# A nanobody against a STAS/SEC14 domain-containing protein from Corallincola

A glutamate projects from a helix near the C-terminal end of the target, a STAS/SEC14 domain-containing protein from Corallincola, placing a negative charge beside a patch of leucines and valines. A 112-residue nanobody (VHH) directed at this site was edited in steps, each applied to the running best and compared with it. All structures and outcomes came from computation, and none from experiment.

Target sequence, possibly one domain of the protein: MEPHGYVELSWHDQLLTVIANESFNCEGIEQGVAQSVTAIEHRACDEFVRLEVLGEQVMTTRQGIELITAHYRWCLQHGAKAIAVVSPNANMFGHLFESLSVEPRFGIFKNQQQALVWLEQHLSTPSA

Starting nanobody sequence: EVQLVESGGGLVQAGGSLRLSCVASGITINSNLAAWYRQPPGNERDWVATIFRRAPFYADSVKGRFTVSRDNAKNTLYLQMNSLEPEDTATYYCWDLRNEIWGQGTLVTVSS

Predicted complex (target, then binder):
């Protein structure tokens, strides 16, 4: 099946920003995860934070949520100090990502400025 | 004493441009996260733009018209405002996360 949905990834210092403004099928999610793995493996920094900026129309399947959840856990094992998801539909994504609710390095926000403040605080926390 | 001082406000016609500056004095501004907010007359203070390390972020109402930037050598945060509209009329404040301080504000008035 043809991938549907596209992400824009960018690095600025220790911030990986991922922007999505459309719906995704599972193939689209798999493509986005592959792009993300490549971007993380080729990064110039040791530790980073991840910002997901999801437009109002963004949605995916239950299988897509499972793939993204696994990828977020992979990120946290591969240098991510925190991951923030920003969406106008933050309550919906809170339910969809409920398995991550116990992870203190994962947060869901309606307010992008709050997410940025939260991410910077995690970057400023010393590594043990 | 840490102090943030905004400047560059004034009266401008709709469609015009202004460049705001926020200079830190007393200590180095936190270069990791700094922001612009604005307070329209009689309203709450609204977020405008943030620079997170080197990444700019904008409220929807200003995307494509405003640009936030920073000059670390001058310890200064900037807000370039283009295509100004009467709805942009507000007192503009800069804010620094590390020191959790606000500036005194600079008034921007956009006439139609």
């Amino acid at each position: 099946m043809e991938p549907h949905g596209y992400v824009e990834l960018s690095w600025h210092d220790q911030l990986l920003t991922v922007i999505a403004n459309e719906s995704f099928n599972c193939e689209g999610i798999e493509q986005g995860v592959a792009q993300s793995v490549t971007a993380i493996e080729h990064r110039a920094c040791d530790e980073f934070v991840r910002l997901e900026v999801l437009g109002e129309q963004v949605m995916t399947t239950r299988q897509g949520i499972e793939l993204i959840t696994a990828h977020y856990r992979w990120c946290l094992q591969h240098g991510a100090k925190a991951i923030a998801v920003v969406s106008p539909n933050a309550n919906m994504f809170g339910h969809l990502f409920e398995s991550l609710s116990v992870e203190p390095r994962f947060g869901i926000f309606k307010n992008q400025q709050q997410a940025l403040v939260w991410l910077e605080q995690h970057l400023s926390t010393p590594s043990a | 004493e840490v102090q943030l001082v905004e400047s560059g406000g004034g009266l401008v016609q709709a469609g015009g441009s202004l460049r705001l500056s926020c200079v830190a004095s007393g200590i180095t501004i936190n270069s990791n996260l700094a922001a612009w907010y604005r307070q329209p007359p009689g309203n709450e203070r609204d977020w405008v733009a943030t620079i997170f390390r080197r990444a700019p972020f904008y409220a929807d109402s200003v995307k494509g018209r405003f640009t936030v930037s920073r000059d670390n050598a001058k310890n200064t945060l900037y807000l370039q405002m283009n295509s100004l509209e009467p709805e942009d009329t507000a007192t503009y404040y800069c804010w620094d996360l590390r020191n959790e301080i606000w500036g005194q504000g600079t008034l921007v008035t956009v006439s139609s």

Residues are numbered sequentially along each chain, without an antibody numbering scheme. In the starting model, the binder's F52 and F57, both in CDR2, covered a hydrophobic patch around target L15 and L116. The glutamate, target E120, formed a salt bridge with binder R53, while target Q113 hydrogen-bonded to binder Y37, W47 and T50.

## The helix face and the hydrophobic patch

The first step, A35T in CDR1, left predicted binding about the same. The alanine had only grazed target Q113, whereas the threonine hydrogen-bonded to it. Binder Y37 lost its own bond to that glutamine, so one partner seems simply to have replaced another. The edit was not kept.

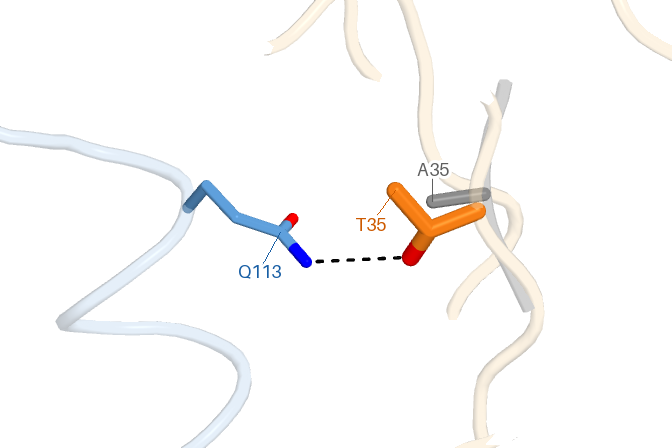
A35T beside target Q113, with the old side chain in gray, the new one in orange and target residues in blue. These views use one predicted model apiece and draw its polar contacts as dashes; the text goes by what most predictions agree on, which may be fewer bonds.

With F52I, the design was predicted to bind far worse. The phenylalanine had lain against target L15, V49, L116, L119, E120 and L123, bridging strands and helix. The isoleucine variant could not be placed reliably and was dropped. A shorter, branched side chain probably could not span the patch, despite being hydrophobic.

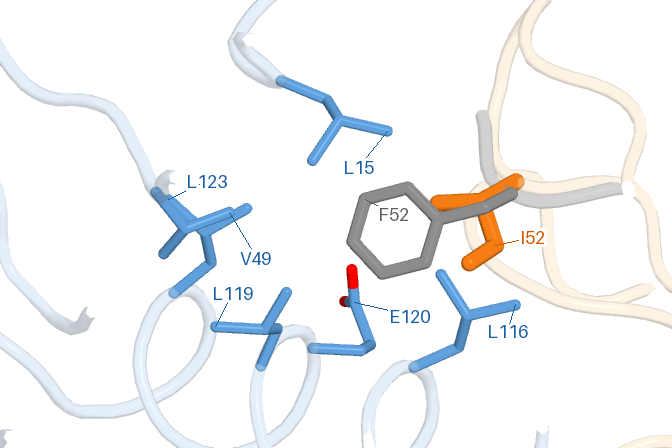
F52I laid onto the earlier pose, with target L15, V49, L116, L119, E120 and L123.

N32H+R54S ranked better and became the running best. In CDR1, the histidine gave up the asparagine's hydrogen bond to target E120 and only brushed that residue. In CDR2, the arginine had made no stable contact, but the serine hydrogen-bonded to target D13 through both side chain and backbone. Binder R53 lost contact with target L123. A small hydroxyl group suits an aspartate in a loop and plausibly explains the gain, although the two edits were not separated.

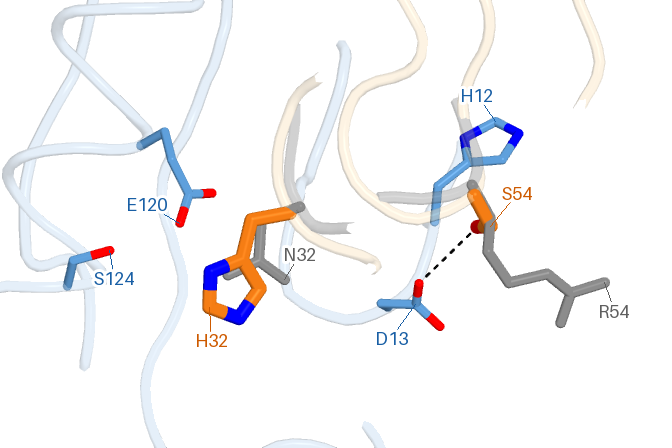
N32H+R54S with target H12, D13, E120 and S124.

F52R+F57D gave a far poorer predicted binder and was discarded. Binder F57 had rested against target L15, L51 and L116, next to F52. With both rings replaced, no dependable pose emerged, probably because charged groups are costly to bury against leucines.

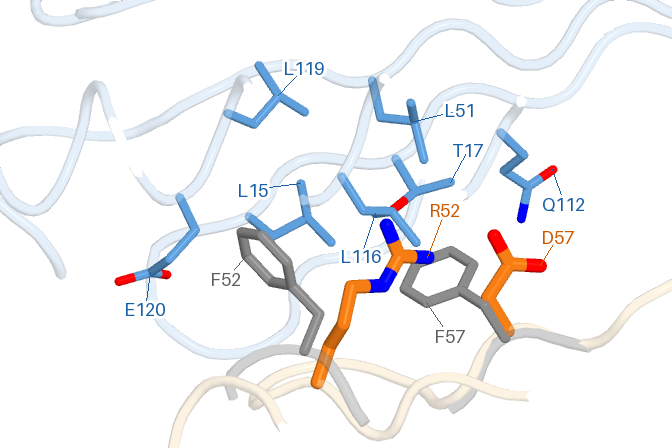
F52R+F57D laid onto the earlier pose, with target L15, T17, L51, Q112, L116, L119 and E120.

After A55G+F57N, predicted binding was far weaker, and the variant was set aside. The edits removed the methyl group that met target H12 and put a polar amide in place of the ring over the leucines. The pose was uncertain, so lost hydrophobic cover was only a likely explanation, and neither edit could be singled out.

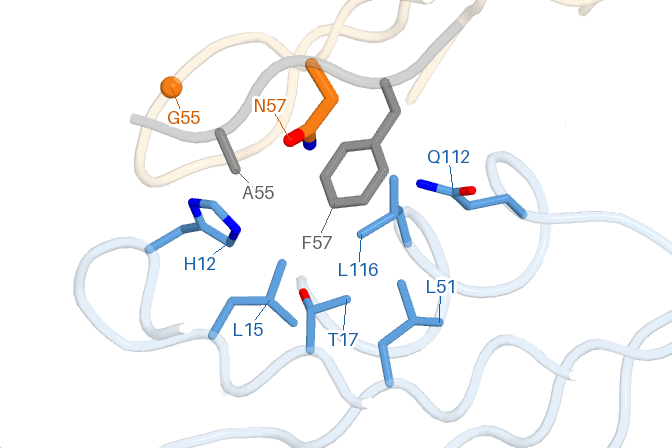
A55G+F57N with target H12, L15, T17, L51, Q112 and L116.

L33N+F57L ranked far worse and was not retained. Binder L33, in CDR1, had covered target L116, V117 and E120, but asparagine reached only E120. Leucine at 57 kept L15 and L116 and met H12, but lost L51. Binder R53 gained contacts with target L123, S124 and P126, while Y37 and W47 lost their bonds to Q113 and T50 left L116. The binder appeared to have shifted as its hold on the helix loosened.

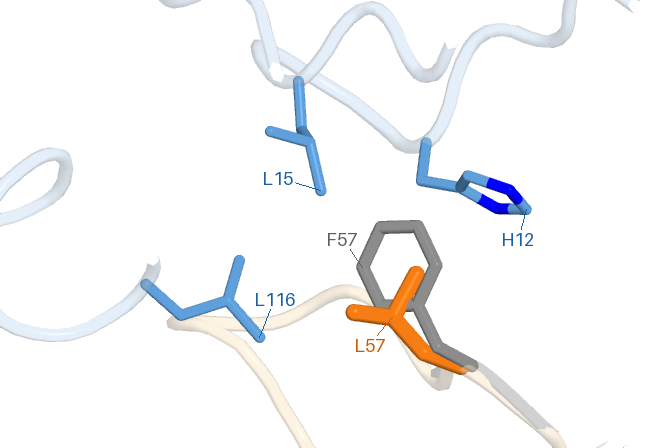
F57L with target H12, L15 and L116, the old binder laid onto the new pose.

## Around the glutamate

F52W+R53N was predicted to bind worse, leaving the running best unchanged. Tryptophan reached the same target residues as phenylalanine. Asparagine hydrogen-bonded to target D13 but could not preserve the arginine's salt bridge to E120, and binder S54 lost its backbone bond to D13. A new salt bridge from binder R98 to E120 apparently did not compensate. Either edit could have contributed to the decline.

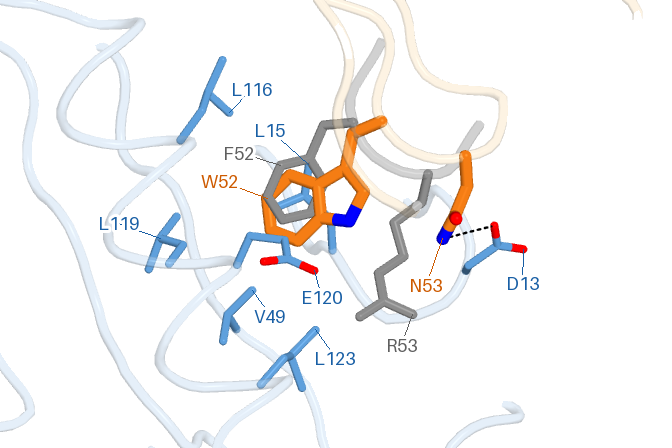
F52W+R53N with target D13, L15, V49, L116, L119, E120 and L123.

L97G, in CDR3, made a better predicted binder and was carried forward. The leucine had leaned against target V117 and E120, whereas glycine made no lasting contact. The contacts alone did not explain the gain. Removing the side chain may have relieved crowding or let the loop settle differently.

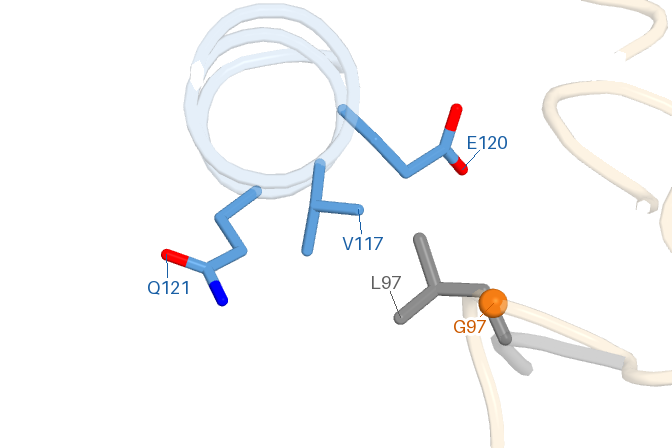
L97G with target V117, E120 and Q121.

Predicted binding became far weaker with L33R+A55Y, which was rejected. Both edits put large side chains where smaller nonpolar ones had fitted, against target L116, V117 and E120 for position 33 and against H12 for position 55. No trustworthy pose resulted. Crowding at either position, or a charge on the hydrophobic helix face, could have been responsible.

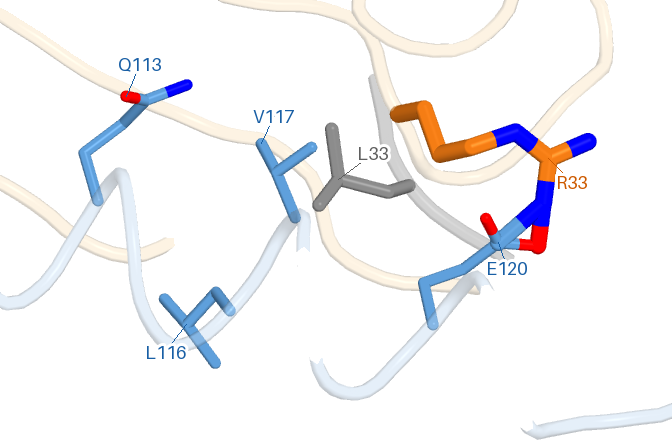
L33R with target Q113, L116, V117 and E120.

## The glutamine and the C-terminal loop

A35Q ranked worse and was left behind. Like the alanine, the new glutamine only skimmed target Q113, and it also brushed V117. Binder Y37, W47 and T50 all lost their hydrogen bonds to Q113. The longer side chain seemed to disturb this network without supplying a bond of its own, as threonine had done.

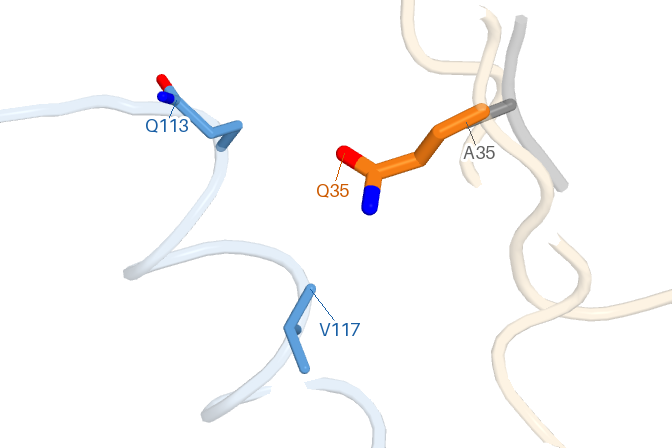
A35Q with target Q113 and V117.

F57L+R98I was a poorer predicted binder and was not adopted. In the running best, binder R98 in CDR3 now formed a salt bridge with target E120 and hydrogen bonds to T125 and the backbone of E120 and L123. Isoleucine retained only slight contact with E120, while leucine at 57 lost target L51 and Q112. Binder L33 also left E120, and Y37 and W47 lost their bonds to Q113. New contacts from binder A55, P56 and W95 apparently fell short of offsetting these losses.

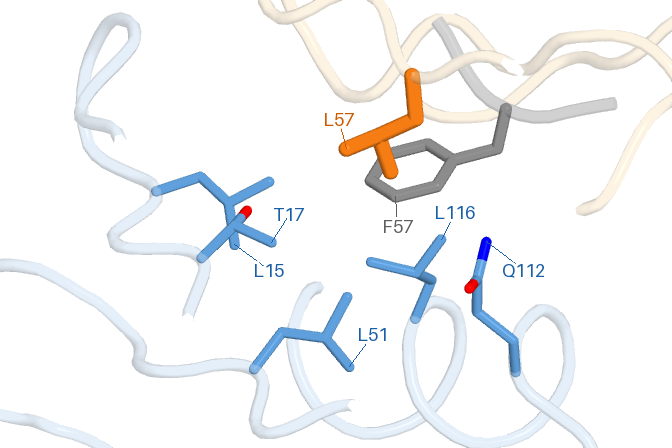
F57L with target L15, T17, L51, Q112 and L116.

With S31G in CDR1, predicted binding was stronger, and this design became the running best. The serine had no consistent target partner, while glycine lay in marginal contact with target E120 and P126. Binder R98 additionally settled against T125. Glycine may have allowed a closer approach to the target's C-terminal loop, though such small changes left the reason uncertain.

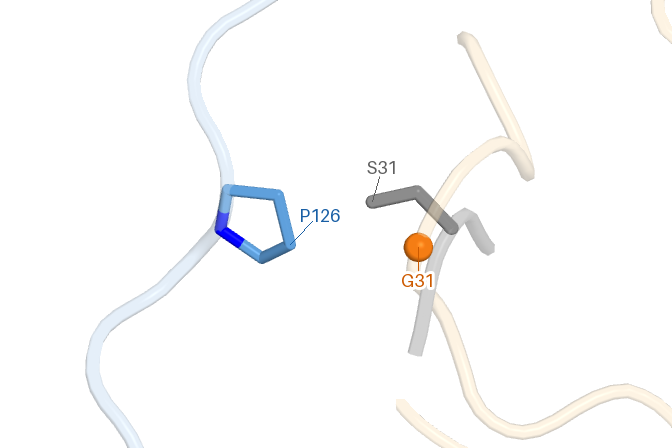
S31G with target P126.

F52A ranked worse and was discarded. The binder adopted a different pose, in which the alanine met target A34 and V37 instead of the patch around L15 and L116. As with isoleucine, the result suggested that the ring helped hold the nanobody at this site.

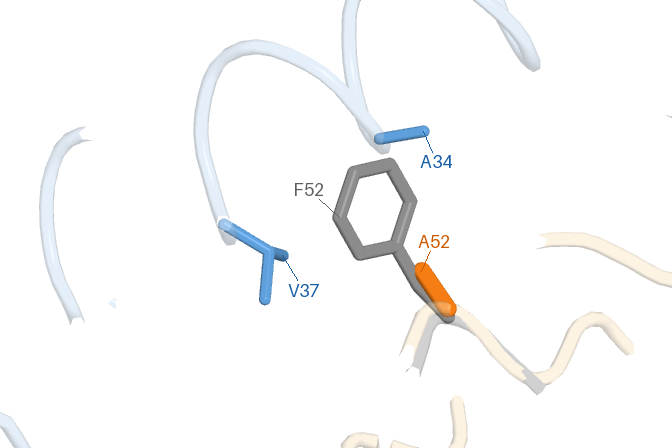
F52A with target A34 and V37, the old binder laid onto the new pose.

T28W in CDR1 made no appreciable difference to predicted binding and was not kept. The threonine had no regular contact, and tryptophan reached A128, the target's terminal residue. Touching a probably mobile chain end seemed to offer little.

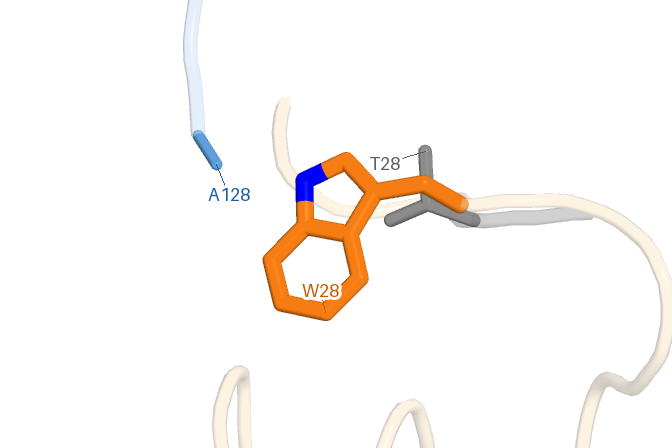
T28W with target A128.

The R98L variant was predicted to bind worse and was dropped. Leucine only grazed target E120 and S124, losing the arginine's salt bridge and its hydrogen bonds to the backbone and T125. Binder R53 also lost its bond to target Q14. This single edit supported a need for a long, positively charged hydrogen-bond donor where the helix ends and exposes its carbonyl groups.

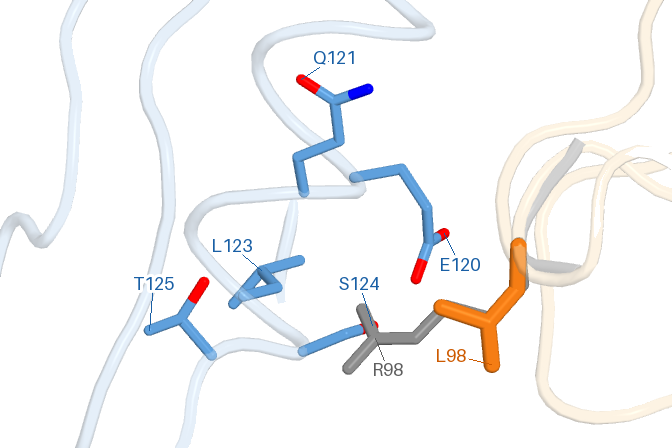
R98L with target E120, Q121, L123, S124 and T125.

## CDR2 and the rim of the site

T50Y+A55P ranked far worse and went no further. Binder T50 had hydrogen-bonded to target Q113, and A55 had sat against H12. The variant's position on the target was unresolved. Tyrosine may have been too bulky, or proline may have distorted CDR2.

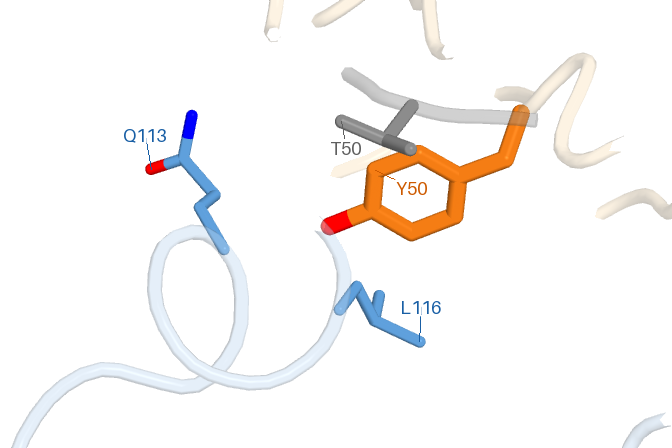
T50Y with target Q113 and L116.

On its own, F52W gave far weaker predicted binding and was rejected. Tryptophan kept the phenylalanine's neighbors and added a hydrogen bond to the backbone of target L116. However, binder L33 lost its backbone bond to E120, and R98 lost its bonds to the backbone of E120 and L123. The larger ring may have wedged the other loops away from the helix.

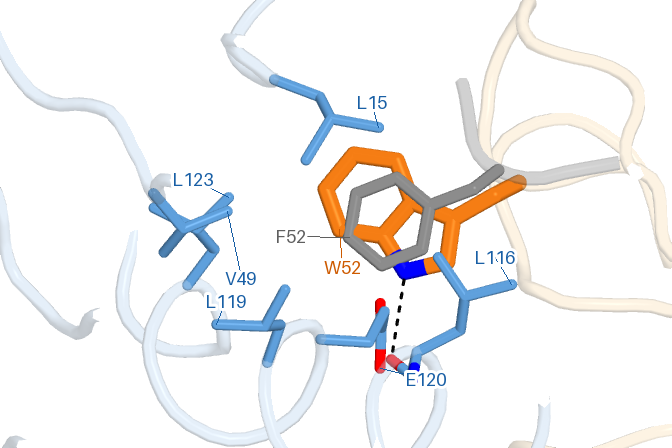
F52W with target L15, V49, L116, L119, E120 and L123.

S54Y produced a poorer predicted binder and was not carried forward. The serine had nestled against target H12 and hydrogen-bonded to D13, whereas tyrosine merely brushed H12. Binder T50 gained close contact with Q113, but this apparently did not make up for the loss. The hydroxyl seemed useful only on a short side chain.

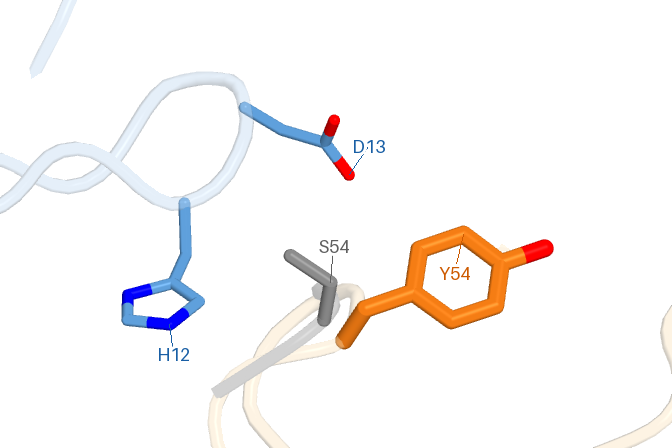
S54Y with target H12 and D13.

S54I+R98Y was predicted to bind far worse, and the running best stood. Isoleucine touched target H12 and D13 without hydrogen-bonding to them. Tyrosine kept a bond to T125 but lost the arginine's salt bridge and backbone bonds, and binder R53 again lost its bond to target Q14. Weakening both polar anchors probably accounted for the large decline.

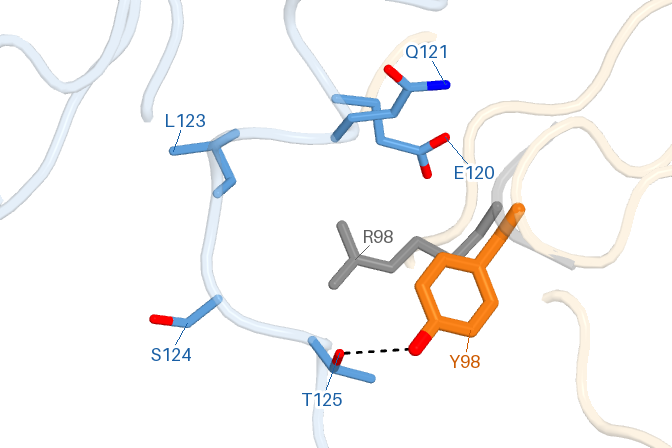
R98Y with target E120, Q121, L123, S124 and T125.

## The interface as a whole

The best design overall carried S31G+N32H+R54S+L97G. It ranked far better than the starting nanobody, and its interface was predicted with confidence.

Final nanobody sequence: EVQLVESGGGLVQAGGSLRLSCVASGITINGHLAAWYRQPPGNERDWVATIFRSAPFYADSVKGRFTVSRDNAKNTLYLQMNSLEPEDTATYYCWDGRNEIWGQGTLVTVSS

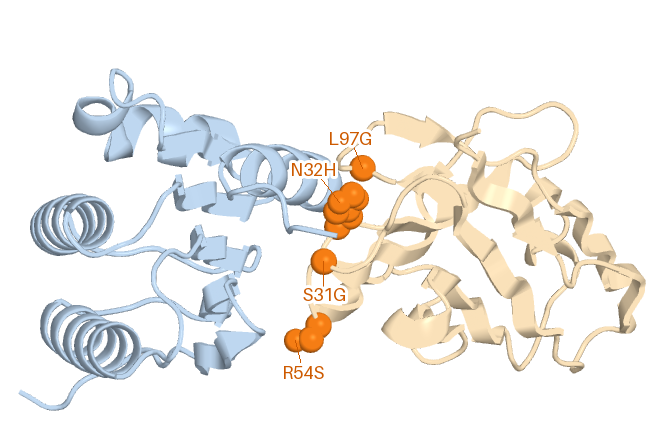
The final complex, with the target in pale blue, the binder in pale orange and side chains differing from the start as orange spheres.

The predictions favored a hydrophobic core ringed by polar anchors. The patch around target L15 and L116 called for phenylalanine at binder position 52, where smaller and larger replacements both ranked worse. F57 and L33 extended this cover and appeared worth preserving, although they were only edited in combination.

At the rim, the models favored arginine at binder position 98 for target E120 and the adjoining loop, with R53 supplying another salt bridge. Target D13 was best served by serine at 54, and Q113 by the hydrogen bonds of binder Y37, W47 and T50. Glycine was preferred at 31 and 97, possibly for room or flexibility. The predictions argued against charged or polar groups over the leucines, bulk near target H12 and Q113, and nonpolar replacements for the polar anchors.